User: The target is nuclear transport factor 2 from Trichoderma.

Target sequence: MANVEEIAKQFVNGFFTGMSTNIAGLAAVYTPQSVLTFESQKFEGANAILEKLTSLPFKMSGHQLSTLDAQLADNDLLILVTGKLKVDEDENLINFVQNFKVSVSQGPGGEITGFLVKNDIFKLVY

Starting antibody Fv, with heavy (HC) and light (LC) chains each numbered sequentially: VH: QVQLVQSGAEVKKPGASVKVSCKAFGYTSKLTLVHWVRQAPGQGLEWVGWISHYFGRVNYAQKFQGRVTMTRDTSISTAYMELSRLRSDDTAVYYCARSKISHRGRAIWGQGTMVTVSS VL: DIQMTQSPSSVSASVGDRVTIACRASESVDSDLNWYQQRPGKAPQLLIYAASKLDSGVPSRFSGSGSGTDFTLTINSLQPEDFATYYCQQLYDLPFTFGGGTKLEIK

Computed backbone of the complex, before any changes:
């Protein structure tokens, strides 16, 4: 991978856009082997993950990234994000941290053709 | 109007456990934090810990680690604090205080629950 | 744990007086500091949050100032209902510790 930070930023921007506007579309990044830990609860497989994300009694929006770090780990991209978001209609921001392990697909020219989330760990920091 | 109502006074013997409840009325936010704070007679305020009401995540002050358990029932908007292996210096008024998760320091307080530990 | 030290532990004053109560943190808590009033037999009530912001309905004779480690609560023109115990609390880092309290008594 040429620039892991740039690739990680592309993934993260697309992911948070989906979280804010189209959670169902995130089906494209999860697989039957994906694992989400959401506020210390574990969800295994794309179906369980999407059910959890769509059944939340609150909506997350307005993601503001504070930091983003990325490493190449065993041909996967390990991404750590810190930032702030809104919960429901509350105008006050809450801190969050999220860690991803992402498999990246590239075409013959090195272009990004897809992302698959193997692992996803999310916490609100309050 | 938002209001917290706590369970009634308790008298316990040393070695017993006590479970205090704190029910919220009129709270519209689902994401709230419930603090527990105690005050021994004639003494100051002591933070015991907190629970995130929806998520169930807890943090206890080190002094109470291993003796306190905080739980909740989201269906009835009620938080609980259980203190085990009671001793006489656990005699105190136990308060709950509840805030939005986004405004952790702007809490409303319950009326307090007196717990008396005596032989 | 961040230690919160209040001074004085008690103060005697008359109606109409100006009173200042100090709270010192063992390390910086930025502006994450609350002040509470507790009347005898009652639950604590929030007066000041974020070091200097008055909670809704709190009289303007109360004010808070400071940041970092040194904070003050000031009561201008003391009223009969102000005779109570006052506590500071830091909300910067867990556990959210309180000061030892300051008892304000009528002279």
């Amino acid at each position: 991978m040429a620039n892991v930070e740039e690739i990680a930023k592309q993934f993260v921007n697309g992911f948070f856009t989906g979280m804010s506007t189209n959670i169902a579309g995130l089906a494209a990044v999860y697989t039957p082997q994906s694992v989400l830990t959401f506020e210390s609860q574990k969800f295994e497989g794309a179906n369980a993950i999407l059910e959890k994300l769509t059944s939340l009694p609150f909506k997350m929006s307005g993601h503001q990234l504070s930091t983003l770090d990325a490493q190449l780990a065993d041909n996967d991209l390990l991404i750590l994000v810190t930032g702030k978001l809104k919960v429901d209609e509350d105008e006050n921001l809450i801190n969050f941290v999220q860690n991803f392990k992402v498999s990246v697909s590239q075409g013959p020219g090195g272009e990004i053709t897809g992302f698959l989330v193997k692992n996803d760990i999310f916490k609100l920091v309050y | 109007q938002v209001q917290l109502v706590q369970s009634g006074a308790e008298v316990k013997k040393p070695g017993a456990s006590v479970k205090v409840s704190c029910k919220a009325f009129g709270y519209t936010s689902k994401l709230t934090l419930v603090h527990w704070v105690r005050q021994a007679p004639g003494q100051g305020l002591e933070w015991v810990g907190w629970i995130s009401h929806y998520f169930g995540r807890v943090n206890y002050a080190q002094k109470f680690q291993g003796r306190v358990t905080m739980t909740r029932d989201t269906s009835i908007s009620t938080a609980y604090m259980e203190l085990s292996r009671l001793r006489s210096d656990d005699t105190a008024v136990y308060y709950c205080a509840r805030s939005k998760i986004s405004h952790r320091g702007r809490a409303i307080w319950g009326q307090g629950t007196m717990v008396t530990v005596s032989s | 744990d961040i230690q919160m030290t209040q001074s004085p532990s008690s103060v005697s004053a008359s109606v109409g007086d100006r009173v200042t109560i100090a709270c010192r943190a063992s390390e910086s808590v930025d502006s994450d500091l609350n002040w509470y009033q507790q009347r005898p037999g009652k639950a604590p009530q929030l007066l000041i949050y974020a070091a200097s912001k008055l909670d809704s309905g709190v009289p303007s004779r109360f004010s808070g100032s400071g940041s970092g480690t040194d904070f003050t609560l000031t009561i201008n023109s003391l009223q009969p209902e102000d005779f109570a115990t006052y506590y500071c609390q830091q909300l910067y880092d867990l556990p959210f510790t309180f000061g030892g309290g300051t008892k304000l008594e009528i002279k």

All structures and outcomes here are computed predictions, not measurements, and real binding may differ.

What does HC p.Phe55His do in the first trial?

Advisor: It ranks far worse than the starting design, which remains the parent. HC Phe55, in CDR-H2, rests against target Phe38, Glu39, Phe58 and Leu124. Histidine may be too polar for this mostly hydrophobic patch, but the variant's placement is too uncertain to describe its contacts.

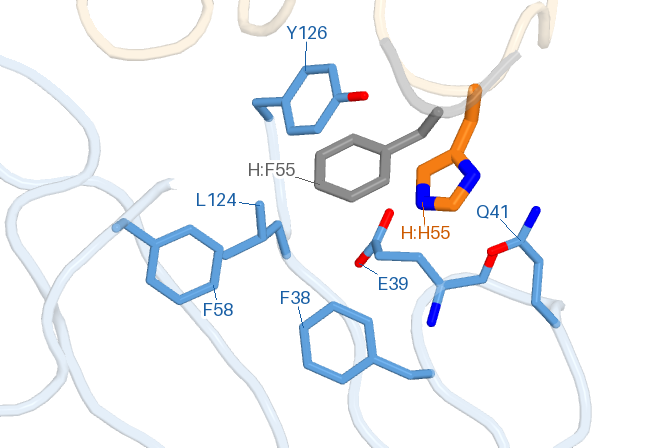
HC p.Phe55His near target Phe38, Glu39, Phe58 and Leu124, with the old side chain gray, the new one orange and target residues blue. Throughout, dashed lines are the polar contacts of just the one model drawn; only those that persist from model to model count as bonds in the text.

User: What about HC p.Leu33Phe with HC p.Tyr54Asn?

Advisor: The modelled interaction gets much weaker. In CDR-H1, HC Phe33 meets target Tyr126 as leucine does. In CDR-H2, HC Tyr54 covers target Pro57 and Phe58, whereas the smaller asparagine only grazes Pro57. HC Ser52 also loses target Tyr126 and HC Phe55 loses target Leu124, although HC Arg104 gains a hydrogen bond to the Tyr126 backbone. Lost packing is a plausible cause, but neither substitution is isolated.

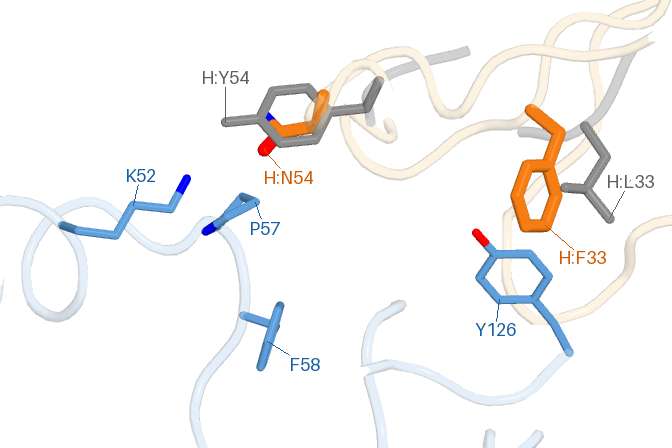
HC p.Tyr54Asn and p.Leu33Phe with target Lys52, Pro57, Phe58 and Tyr126.

User: And HC p.Arg57Ile with HC p.His103Phe?

Advisor: This pair is inferior to the parent by the score. HC Arg57, in CDR-H2, forms a salt bridge with target Glu39, hydrogen-bonds to the Leu124 backbone and lies against Tyr126. Isoleucine merely touches Glu39. In CDR-H3, either ring at HC 103 contacts target Asn92. Losing arginine's polar bonds may outweigh both the relief of repulsion from target Lys123 and new contacts between HC Arg104 and target Tyr126.

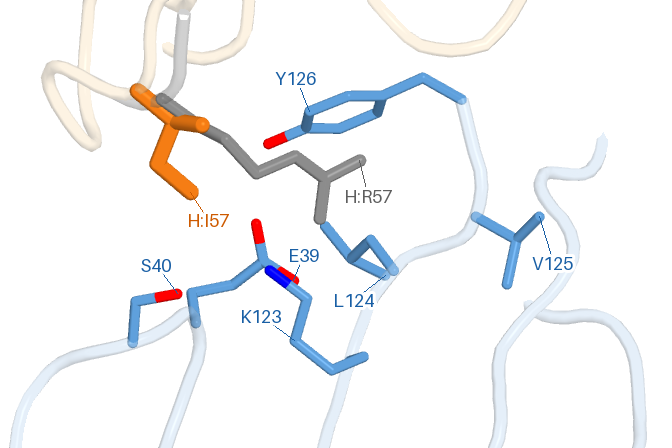
HC p.Arg57Ile with target Glu39, Lys123, Leu124 and Tyr126.

User: How does HC p.Phe55Asn fare?

Advisor: It is expected to reduce affinity greatly. Asparagine hydrogen-bonds to target Glu39 and Tyr126 but gives up the ring's hydrophobic packing. Meanwhile, HC Arg57 loses its salt bridge to target Glu39 and its bond to the Leu124 backbone. The new bonds seem a poor exchange.

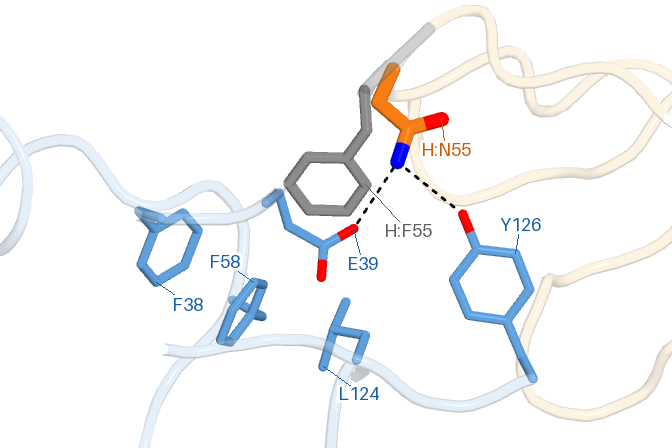
HC p.Phe55Asn with target Phe38, Glu39, Phe58, Leu124 and Tyr126.

User: And HC p.Phe55Met?

Advisor: It ranks better and becomes the parent. Methionine lies against target Glu39 and Tyr126, giving up Phe38, Phe58 and Leu124. Its flexible, nonpolar side chain may suit this site more than histidine or asparagine does, though the contacts don't explain its advantage over phenylalanine.

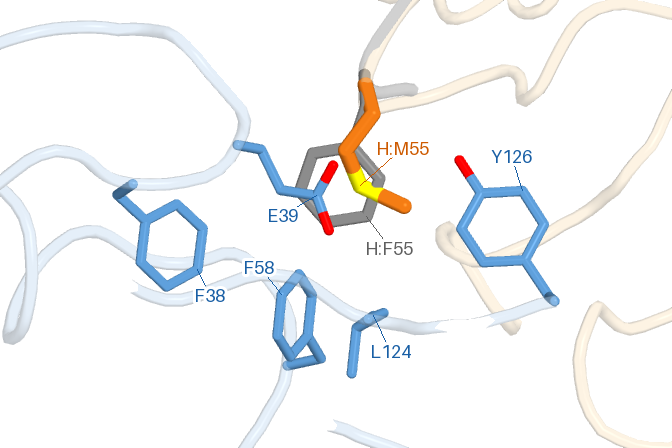
HC p.Phe55Met with target Phe38, Glu39, Phe58, Leu124 and Tyr126.

User: What comes of HC p.His53Asn with HC p.His103Asn?

Advisor: The modelled interaction gets weaker. Neither residue at HC 53, in CDR-H2, steadily touches the target, and HC Asn103 only brushes target Asn92, where histidine packs. HC Ser102 shifts its hydrogen bond from target Asp90 to Asp88 and leaves Asn92. HC Tyr54 loses target Phe58, while HC Leu31 gains target Pro57. The loops may settle differently, and either substitution could be responsible.

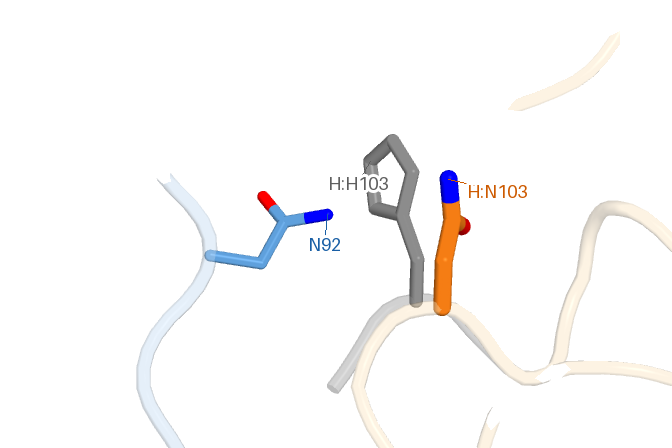
HC p.His103Asn beside target Asn92.

User: What about HC p.Trp50Ile with HC p.Arg104Met?

Advisor: By the score, that is far inferior. In the parent, HC Trp50 of CDR-H2 presses against target Tyr126, which HC Arg104 of CDR-H3 just skims. The variant cannot be placed reliably. Losing the broad tryptophan ring may matter, but so may losing the charge.

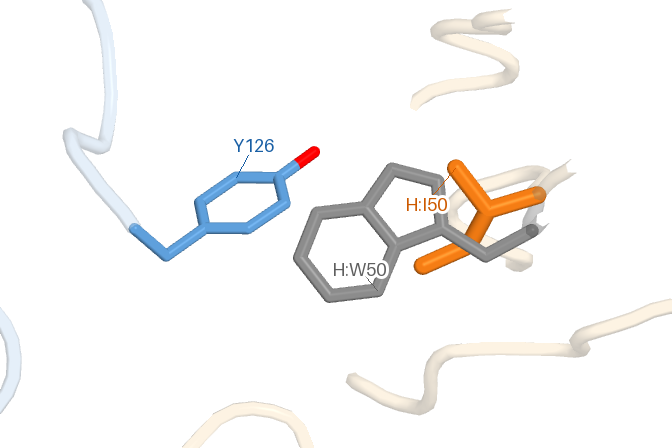
HC p.Trp50Ile beside target Tyr126.

User: And HC p.His103Asn with LC p.Phe96Leu?

Advisor: Together they are expected to enhance affinity, and both carry forward. HC Asn103 again loosens the contact with target Asn92, while LC 96, in CDR-L3, has no stable target contact before or after. The contacts don't explain the gain. Since the same HC substitution ranks worse alongside HC p.His53Asn, its partner evidently matters.

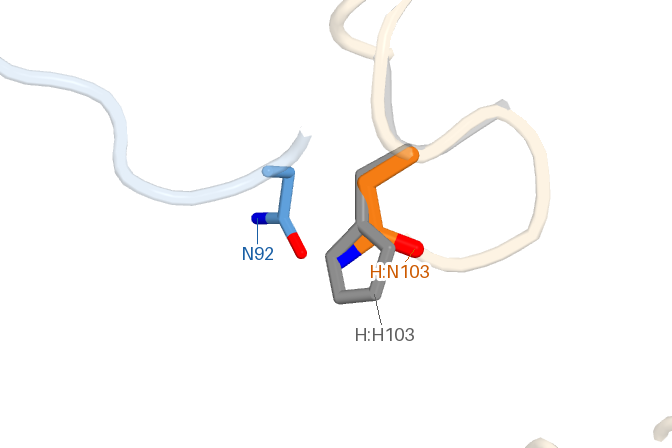
HC p.His103Asn with target Asn92.

User: What does HC p.Arg57Lys do?

Advisor: It ranks far worse than the new parent. Arginine bonds to target Glu39, the Leu124 backbone and, in this parent, Tyr126. Lysine retains only a glancing contact with Tyr126. Positive charge alone appears insufficient: arginine's longer reach and flat, hydrogen-bonding tip probably matter, consistent with the isoleucine trial.

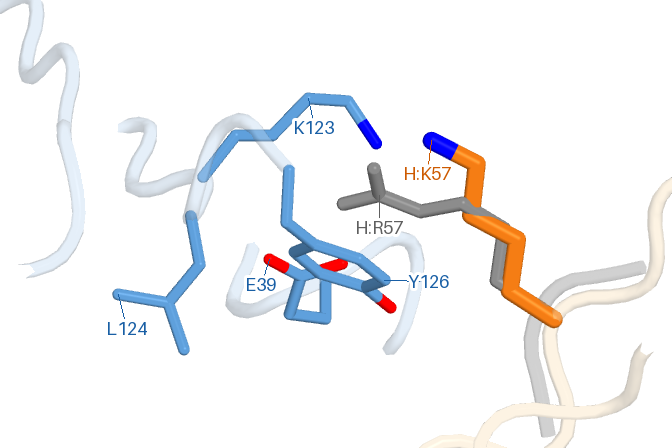
HC p.Arg57Lys with target Glu39, Lys123, Leu124 and Tyr126.

User: And HC p.Tyr54Ile?

Advisor: The modelled interaction becomes much weaker. Tyrosine here hydrogen-bonds to target Lys52 and covers Pro57 and Phe58. Isoleucine keeps only Pro57, and a new contact between HC Met55 and target Phe38 does not compensate. As with asparagine, a shorter side chain seems unable to span this surface.

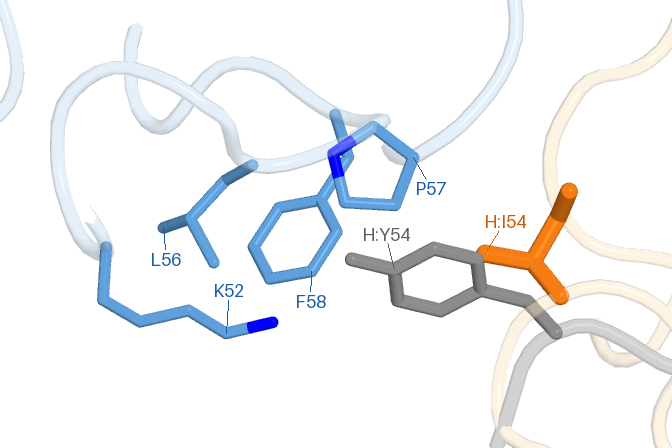
HC p.Tyr54Ile with target Lys52, Leu56, Pro57 and Phe58.

User: How about HC p.Leu33Phe with HC p.Ile101Met?

Advisor: A large reduction in affinity is expected. HC Phe33 still meets target Tyr126. In CDR-H3, HC Ile101 bridges target Ile94 and Tyr126, but methionine keeps only Tyr126. HC Ser102 also loses target Ile94, and HC Tyr54 loses target Phe58, although HC Leu31 and Met55 gain target Pro57 and Leu124, respectively. Reshaping the packing around Tyr126 may displace neighbours, but the substitutions' effects cannot be separated.

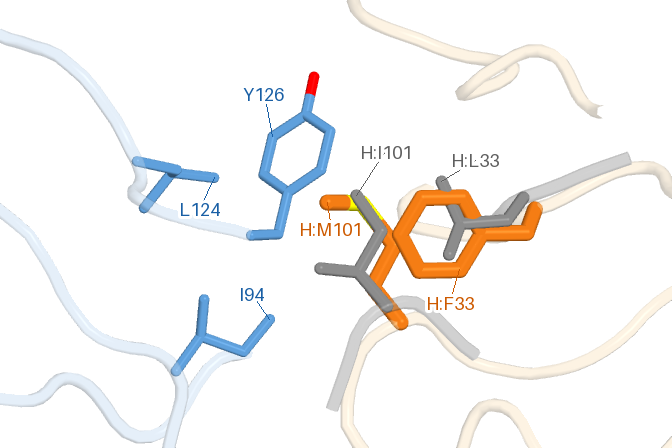
HC p.Ile101Met and p.Leu33Phe with target Ile94, Leu124 and Tyr126.

User: What about HC p.Ser52Asn with HC p.Met55Phe?

Advisor: This pair is superior by the score and gives the next parent. In CDR-H2, HC Asn52 keeps serine's hydrogen bond to target Tyr126 without its packing. The restored HC Phe55 trades target Tyr126 for Phe38 and Phe58, retaining Glu39. HC Leu31 gains target Leu124, and HC Ser102 adds packing against target Asp90 and a backbone hydrogen bond to Asn92. Phenylalanine may fit better in this changed setting, though neither substitution earns the credit alone.

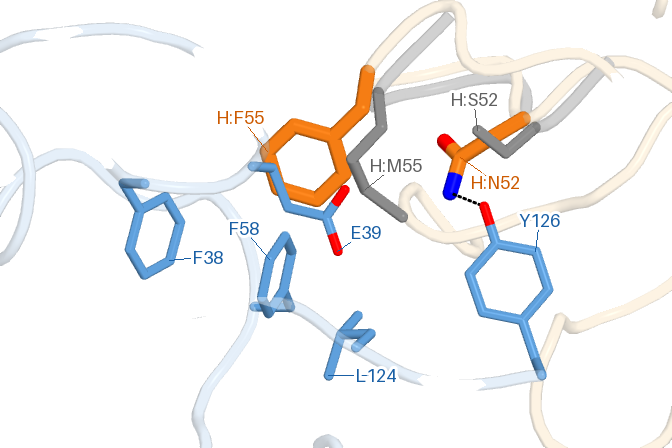
HC p.Met55Phe and p.Ser52Asn with target Phe38, Glu39, Phe58, Leu124 and Tyr126.

User: And HC p.Val58Ile with LC p.Asp55Asn?

Advisor: The ranking is essentially unchanged, so the parent stays. These CDR-H2 and CDR-L2 positions make no lasting target contact in either form, which may explain the tolerance, although HC Leu31 slips away from target Leu124.

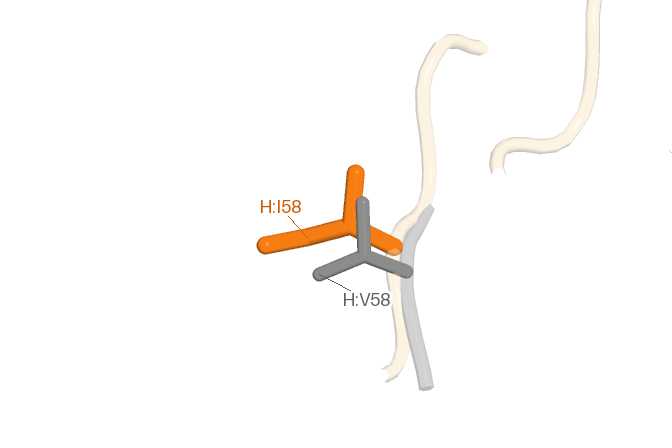
HC p.Val58Ile, with no target residue near enough to draw.

User: What does HC p.Ile101Tyr do?

Advisor: It ranks far worse. Isoleucine fits against target Ile94 and Tyr126, and the bulkier tyrosine may crowd that space. This is tentative, because the variant has no dependable predicted arrangement.

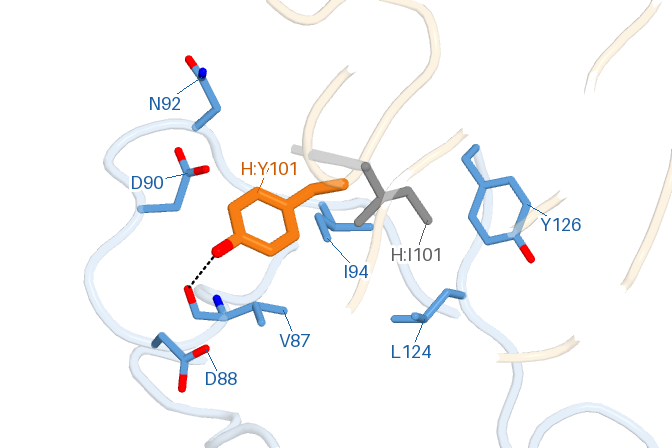
HC p.Ile101Tyr with target Val87, Asp90, Asn92, Ile94 and Tyr126.

User: Which design is best overall?

Advisor: The current parent, carrying HC p.Ser52Asn, HC p.His103Asn and LC p.Phe96Leu, with HC Phe55 restored. It ranks far better than the start, and its interface is confidently predicted.

Final sequence: VH: QVQLVQSGAEVKKPGASVKVSCKAFGYTSKLTLVHWVRQAPGQGLEWVGWINHYFGRVNYAQKFQGRVTMTRDTSISTAYMELSRLRSDDTAVYYCARSKISNRGRAIWGQGTMVTVSS VL: DIQMTQSPSSVSASVGDRVTIACRASESVDSDLNWYQQRPGKAPQLLIYAASKLDSGVPSRFSGSGSGTDFTLTINSLQPEDFATYYCQQLYDLPLTFGGGTKLEIK

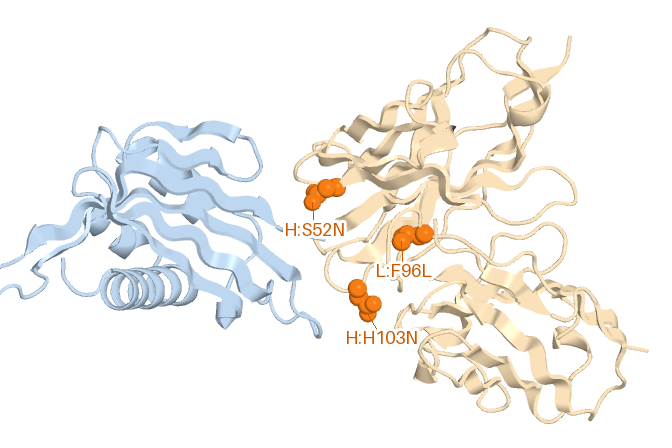
The final complex, with the target pale blue, the binder pale orange and side chains differing from the start as orange spheres.

User: What does this target want from a binder?

Advisor: The predictions favor an HC-led interface surrounding target Tyr126, with packing from HC Leu33, Trp50 and Ile101 and a hydrogen bond from a small polar residue at HC 52. They favor arginine at HC 57 for target Glu39 and the Leu124 backbone, tyrosine at HC 54 for target Lys52, Pro57 and Phe58, and nonpolar phenylalanine or methionine at HC 55, depending on context. HC Leu31 covers hydrophobic target Phe58, Val87 and Leu124, while HC Lys100 and Ser102 offer target Asp90 a salt bridge and a hydrogen bond.

They disfavor polar replacements at HC 55, lysine at HC 57, shorter side chains at HC 54 and tyrosine at HC 101. HC Phe33, Ile50, Ile57 and Met101 also warrant caution, though each appears only in paired substitutions.